Substitutions in a nanobody against ribosomal protein eL30

The target was the large ribosomal subunit protein eL30 from Euryarchaeota: MMDIGKSLRTAVKTGKVQFGSRQTLKSLKEREAELIILARNCPYNYRKEIEEKSEDVLIYPFDGSGKDLGILCGKPFIISSLSIADEGESDIIDLLSNSKR

The starting nanobody, numbered sequentially rather than by an antibody scheme, was: QVQLQESGGGLVQAGESLRLSCAASGGTISTYLLGWFRQAPGKEREFVASIKPNGKTRYAMDFVKGRFTISRDNSKNTLYLQMNSLKPEDTAVYYCAAGTPRGNPRYPSNYDYWGQGTQVTVSS

The predicted pose of the binder on its target:
Amino acid sequence: MMDIGKSLRTAVKTGKVQFGSRQTLKSLKEREAELIILARNCPYNYRKEIEEKSEDVLIYPFDGSGKDLGILCGKPFIISSLSIADEGESDIIDLLSNSKR
Amino acid sequence: QVQLQESGGGLVQAGESLRLSCAASGGTISTYLLGWFRQAPGKEREFVASIKPNGKTRYAMDFVKGRFTISRDNSKNTLYLQMNSLKPEDTAVYYCAAGTPRGNPRYPSNYDYWGQGTQVTVSS
Repeated sequence: MMDIGKSLRTAVKTGKVQFGSRQTLKSLKEREAELIILARNCPYNYRKEIEEKSEDVLIYPFDGSGKDLGILCGKPFIISSLSIADEGESDIIDLLSNSKR
Repeated sequence: QVQLQESGGGLVQAGESLRLSCAASGGTISTYLLGWFRQAPGKEREFVASIKPNGKTRYAMDFVKGRFTISRDNSKNTLYLQMNSLKPEDTAVYYCAAGTPRGNPRYPSNYDYWGQGTQVTVSS
């Protein structure tokens, strides 16, 4: 089973990943985001705004809390949402775009 | 200033293949995000495919799924689009584009240089 954590951490290290709902919304406004990950407990008002502004950008619902997503990214803070503008050396966008989970 | 010129378009029958080329001059494209877009009469220009300097590709999955392949040859300063199993709905003017890698490659606004386009017509 592919571990999305390894691919996501590679994107964080080698690509351009922005953490948090304000940075995610900024990335959408500037047409940078290629993919968005939302934690299960992302606050409703941020989730609604992200979904309204996403156009054709894929939103992947992460089955875990913002705490879990932070740990997965190797970060000491809670991540309620994040955007991937550049996957770097990772396969994270291909992995999540083809995911049936 | 980079200048782009497409070639390889033409009239073909459905099911046939075409290979488009995009030659660049006035600068090298090895560090650029490169893309193909197309525009049918009466429609907006739409994303077809892109390739980043590191070789990562993206495709407009809804209509090109598995039929088109983007590639680049940095030694020839040229971008390619291989189009297989062509359908009448693929009829359009195809444009190549280049820009510094900065954001989502599906948006035309993220590209700095554009070719003049090459017509592809697919008859039934």

Every structure and binding outcome here was predicted, and none was measured.

Trial 1 changed the nanobody's Asn54 to Arg in CDR2, and Gly103 to Val and Ser109 to Asn in CDR3. Against the starting design, the predicted hold on the target was firmer. Asn54 had hydrogen-bonded to the backbone of target Gly88, whereas Arg54 packed against that glycine and bonded to the backbone of target Thr14. Val103 rested on target Glu32, which Gly103 had only grazed, while Asn109 gave up serine's hydrogen bond to target Arg31. Elsewhere, binder Arg58 gained a salt bridge to target Glu34, binder Arg102 engaged target Thr14 and Lys16, and binder Lys56 lost its bond to the backbone of target Ser90. This trial alone could not apportion the credit, and all three substitutions went forward as the parent.

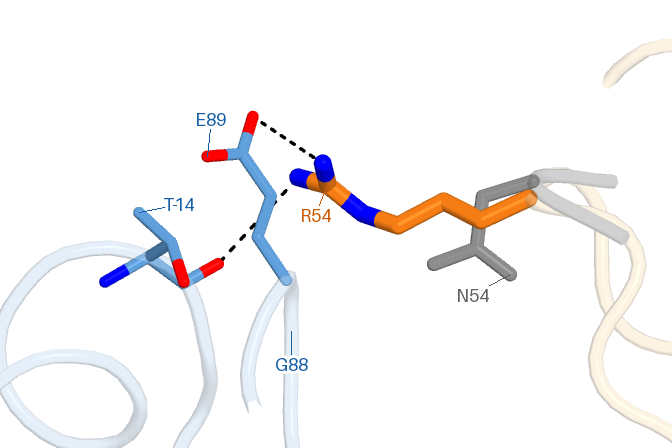
Asn54 to Arg beside target Thr14, Gly88 and Glu89, with the old side chain gray, the new one orange and target residues blue. These views use one predicted model apiece and draw its polar contacts as dashes; the text follows the consensus of the predictions, so the two can differ.

Trial 2 changed Lys56 to Thr in CDR2, and predicted binding was essentially unchanged. The parent's lysine formed a salt bridge with target Asp94, while threonine merely brushed target Glu87. That bridge seemed dispensable, perhaps because binder Arg58 also paired with the same aspartate. The parent kept its lysine.

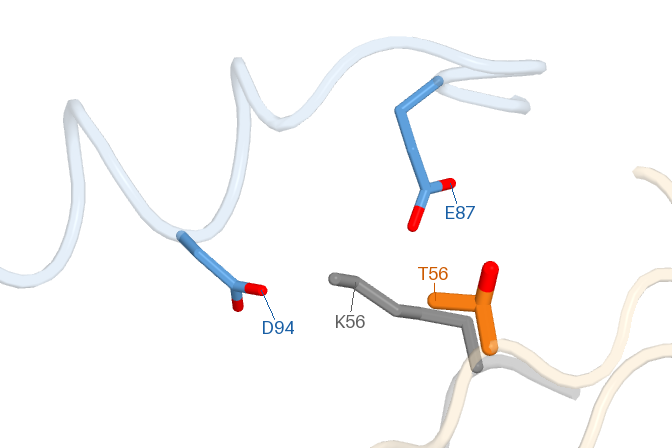
Lys56 to Thr, with target Glu87 and Asp94.

In trial 3, Asn104 to Ser in CDR3 was predicted to be highly detrimental to binding. The asparagine had made main-chain hydrogen bonds with the backbone of target Arg31 and Glu32, bonded to the backbone of target Ala33, and packed against target Ala33 and Glu34. With serine, the nanobody could not be placed reliably. Serine has the same main chain, so I would infer that the asparagine side chain held the loop in register.

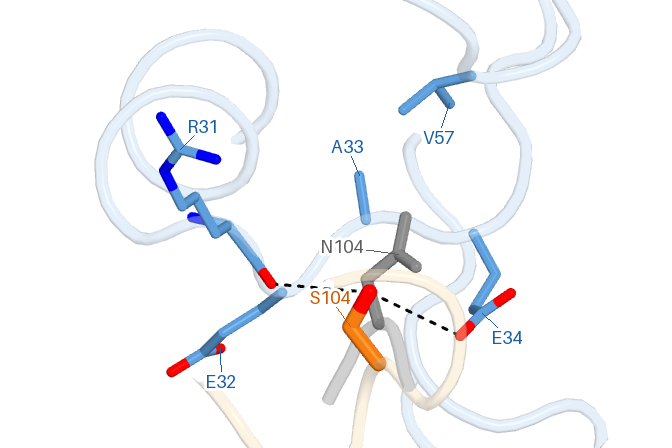
Asn104 to Ser, with target Arg31 through Glu34 and Val57.

Trial 4 returned Val103 to Gly, and the computed verdict on binding was strongly unfavorable. Packing against target Glu32 dwindled to glancing contacts. Binder Arg54 also came off target Gly88, and binder Arg102 lost target Thr14 and Lys16. This reversal isolated the valine as an important part of the parent, probably because it both supplied a packing surface and restrained a loop that glycine left flexible.

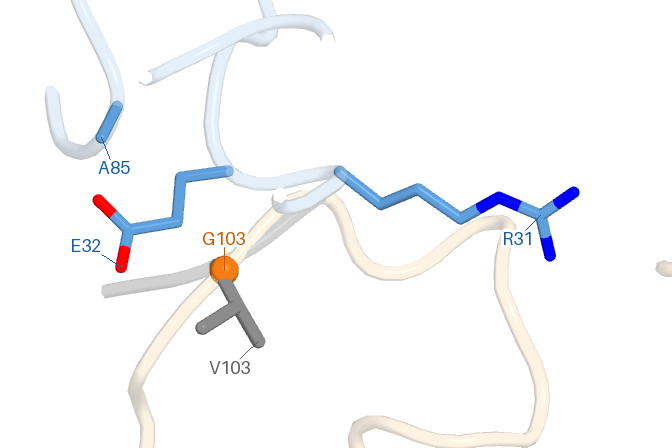
Val103 to Gly, with target Arg31, Glu32 and Ala85.

Trial 5, Asn104 to Val, was predicted to leave the nanobody binding much less tightly. The network along target Arg31 through Glu34 gave way to an uncertain placement. Valine is close to asparagine in size but branches at the beta carbon and has no amide, suggesting that bulk alone was not enough beside this stretch of backbone.

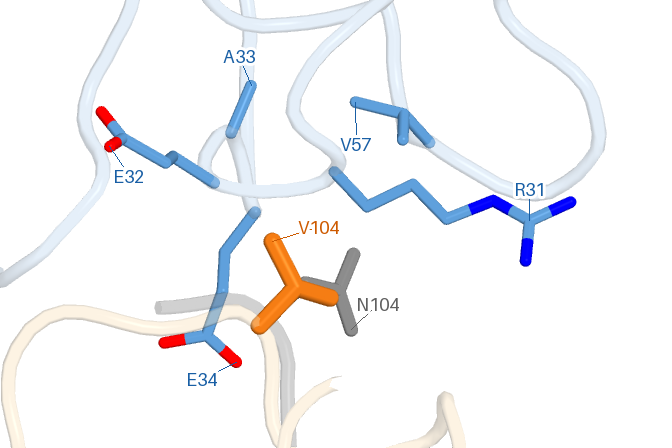
Asn104 to Val laid onto the parent's pose, with target Arg31 through Glu34 and Val57.

Trial 6 combined Arg58 to Met in CDR2 with Arg102 to His and Tyr107 to Pro in CDR3, and modelled binding was severely impaired. In the parent, Arg58 formed salt bridges with target Glu34, Glu87 and Asp94, Arg102 paired with target Asp86, and Tyr107 lay against target Arg31 and hydrogen-bonded to target Glu55. No trustworthy complex emerged for the variant. Losing positive charge against an acidic surface could have been responsible, as could replacing an aromatic ring with a backbone-constraining proline.

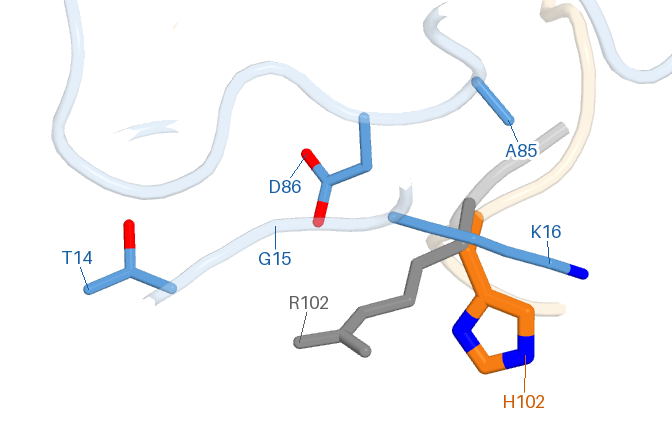
Arg102 to His laid onto the parent's pose, with target Thr14, Lys16 and Asp86.

Trial 7 returned Asn109 to Ser, and the predicted grip was firmer than the parent's. Asparagine had scarcely reached target Arg31, and serine restored the hydrogen bond, its small hydroxyl apparently fitting where the longer amide did not. The gain in trial 1 had therefore probably come despite Asn109. This variant became the parent, retaining Arg54 and Val103.

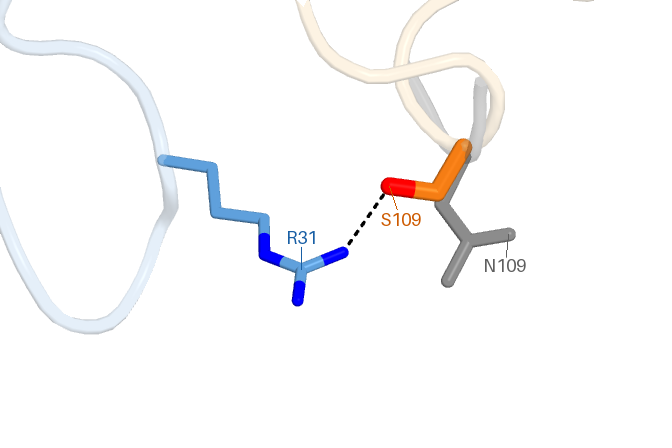
Asn109 to Ser, with target Arg31.

Trial 8, Val103 to Leu, brought a large decrease in predicted binding. Leucine still packed against target Glu32, but binder Lys52 lost its salt bridge to target Asp86, and binder Arg102 lost its bond to the backbone of target Thr14. The longer side chain may have displaced its neighbors. Together with the glycine result, this suggested a narrow size preference.

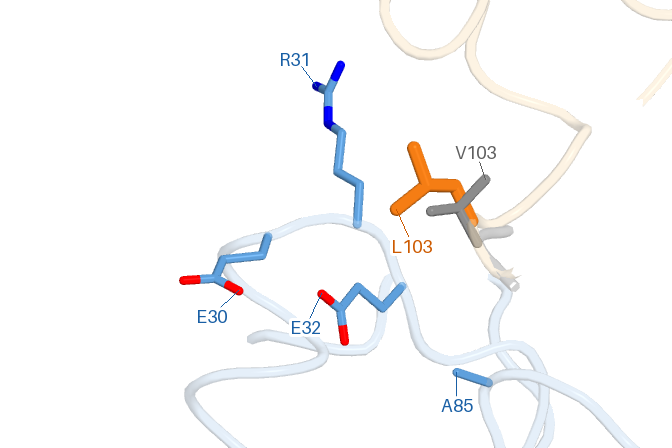
Val103 to Leu, with target Glu30, Arg31, Glu32 and Ala85.

Trial 9 repeated Asn104 to Ser on the new parent, and it was again computed to be very detrimental. In place of the contacts with target Arg31 through Glu34, there was no dependable binding geometry. Restoring binder Ser109 evidently did not compensate for losing the asparagine.

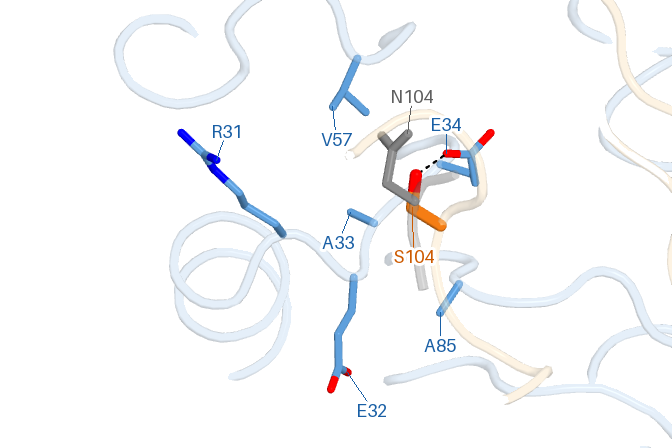
Asn104 to Ser, with target Arg31 through Glu34, Val57 and Ala85.

For trial 10, Arg102 to Met, the predicted verdict was unfavorable. Methionine preserved the packing against target Lys16 and Asp86, but lost the salt bridge to that aspartate and the hydrogen bond to the backbone of target Thr14. A long nonpolar chain seemed to do part of arginine's job, which may be why the penalty was not larger.

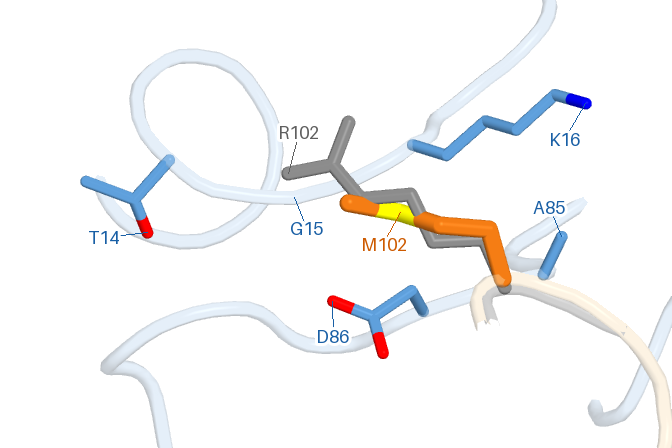
Arg102 to Met, with target Thr14, Lys16 and Asp86.

Trial 11 combined Arg54 to Asn, Val103 to Gly and, also in CDR3, Arg106 to Leu, leaving a nanobody expected to bind far less tightly. Asn54 traded packing against target Gly88 and Glu89 for a hydrogen bond to that glycine's backbone. Gly103 lost the packing against target Glu32, and Leu106 only skimmed target Asp56 where arginine had paired with target Glu34. Binder Lys56 shifted from target Asp94 to Glu89 and Ser90, and binder Arg58 lost its bridges to target Glu87 and Asp94. Gly103 had been costly alone, so the part played by the other substitutions remained unclear.

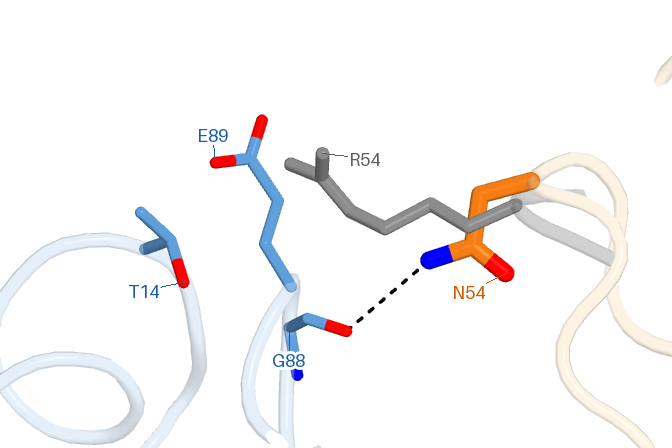
Arg54 to Asn, with target Thr14, Gly88 and Glu89.

Trial 12 changed Arg54 to Glu, and the model gave greatly impaired binding. Arginine had lain against target Gly88 and Glu89, whereas glutamate brought a negative charge close to target Asp86, making repulsion the likely cause. Binder Lys56 also exchanged its bridge to target Asp94 for a hydrogen bond to the backbone of target Ser90.

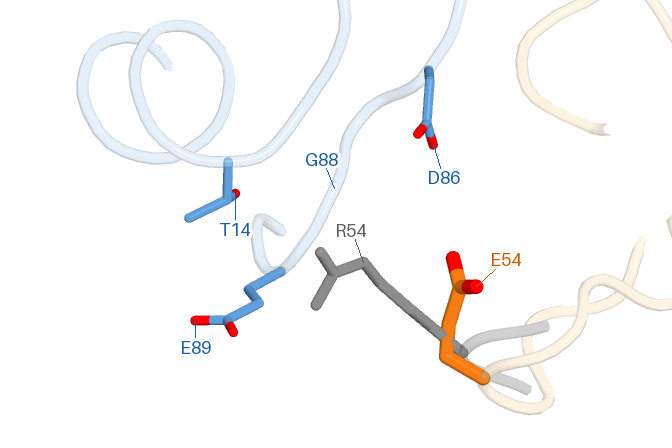
Arg54 to Glu, with target Thr14, Asp86, Gly88 and Glu89.

Trial 13 changed Arg106 to Ser, Ser109 to Tyr and Asn110 to Arg, all in CDR3, and the predicted hold was much looser than the parent's. Arg106 had paired with target Glu34, while Ser109 hydrogen-bonded to target Arg31 and Asn110 to that residue's backbone. The variant found no convincing orientation. The larger side chains may have crowded target Arg31, but that could not be separated from removal of the salt bridge.

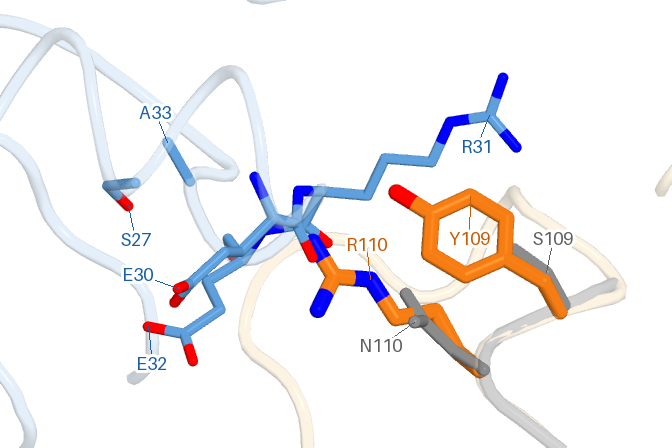
Asn110 to Arg and Ser109 to Tyr laid onto the parent's pose, with target Ser27 and Glu30 through Ala33.

In trial 14, Arg58 to Ile, computed binding fell sharply. Arginine had bridged target Glu34, Glu87 and Asp94 and leaned on target Ile93, but isoleucine made no lasting contact. Binder Lys52 also lost its bridge to target Asp86, and binder Ser109 its bond to target Arg31. Arginine's reach and charge seemed to help seat both loops.

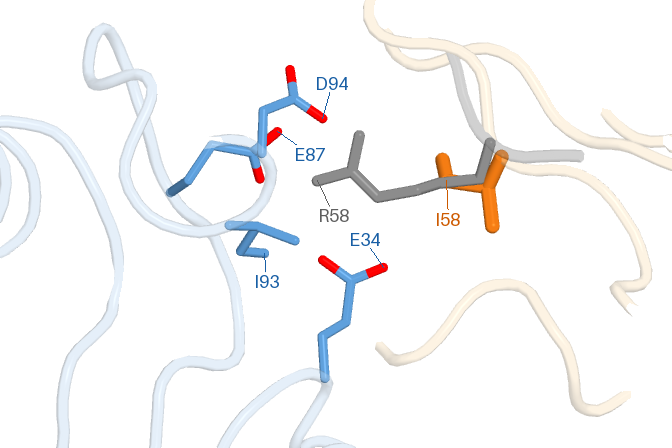
Arg58 to Ile, with target Glu34, Glu87, Ile93 and Asp94.

Trial 15 combined Lys56 to Leu, Asn104 to Asp and Tyr107 to Arg, which together were predicted to be strongly detrimental. Lys56 had contacted target Glu87 and Asp94, Asn104 target Arg31 through Glu34, and Tyr107 target Arg31 and Glu55. The variant's placement was too uncertain to assign contacts. In the parent's geometry, Asp104 would sit among target glutamates and Arg107 beside target Arg31, so either could have met repulsion, though no substitution was isolated.

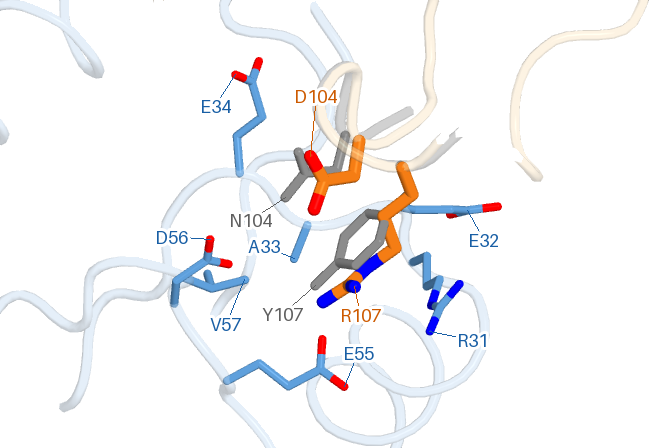
Asn104 to Asp and Tyr107 to Arg laid onto the parent's pose, with target Arg31 through Glu34 and Glu55 through Val57.

For trial 16, Arg54 to Thr, the computed verdict was neutral, and the parent was retained. Packing against target Gly88 and Glu89 faded to a light touch, and binder Lys56 again moved from target Asp94 to the backbone of target Ser90. Since those changes cost little here, glutamate's penalty at this position probably came from its charge.

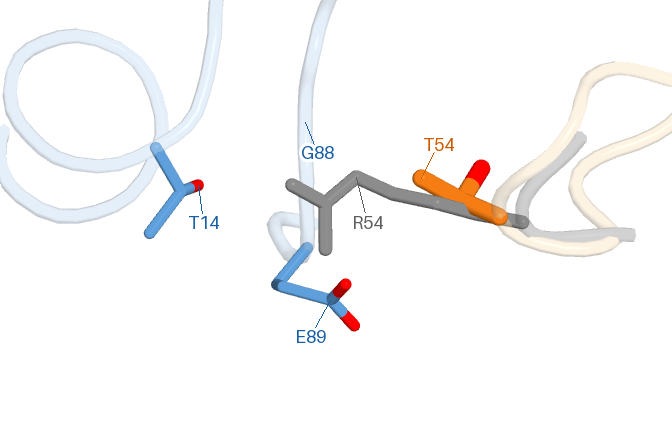
Arg54 to Thr, with target Thr14, Gly88 and Glu89.

The best design overall came from trial 7 and differed from the start only by Asn54 to Arg and Gly103 to Val. Its interface was confidently modelled, and its predicted binding was far better than the starting nanobody's.

Its sequence was: QVQLQESGGGLVQAGESLRLSCAASGGTISTYLLGWFRQAPGKEREFVASIKPRGKTRYAMDFVKGRFTISRDNSKNTLYLQMNSLKPEDTAVYYCAAGTPRVNPRYPSNYDYWGQGTQVTVSS

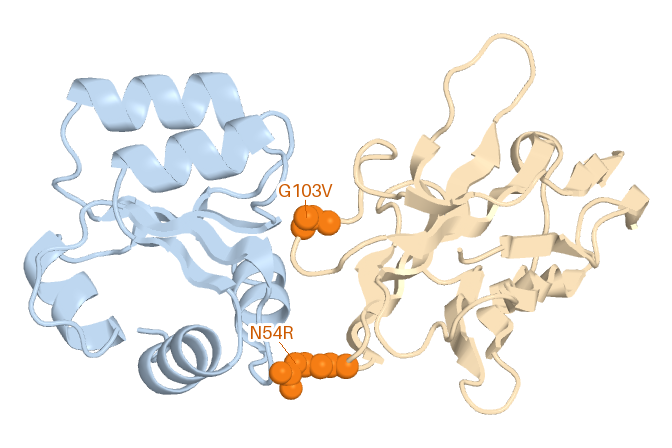
The whole final complex, with the target pale blue, the binder pale orange and the side chains that differ from the start as orange spheres.

Against this target, the predictions favored long, positively charged side chains facing its acidic Glu34, Asp86, Glu87 and Asp94. Single substitutions supported binder Arg58 most strongly, followed by Arg102, while binder Lys52 and Arg106 made salt bridges but were never changed alone. Along target Arg31 through Glu34, they favored a closely fitted CDR3, with compact Val103, the amide of Asn104 and the small hydroxyl of Ser109. Binder Pro105, Tyr107 and Asn110 also contacted that stretch, although their individual contributions were untested.

Binder positions 54 and 56 were more forgiving, each tolerating threonine. The predictions argued against a negative charge at 54, nonpolar replacements at 58 or 102, glycine or the longer leucine at 103, serine or valine at 104, and asparagine at 109.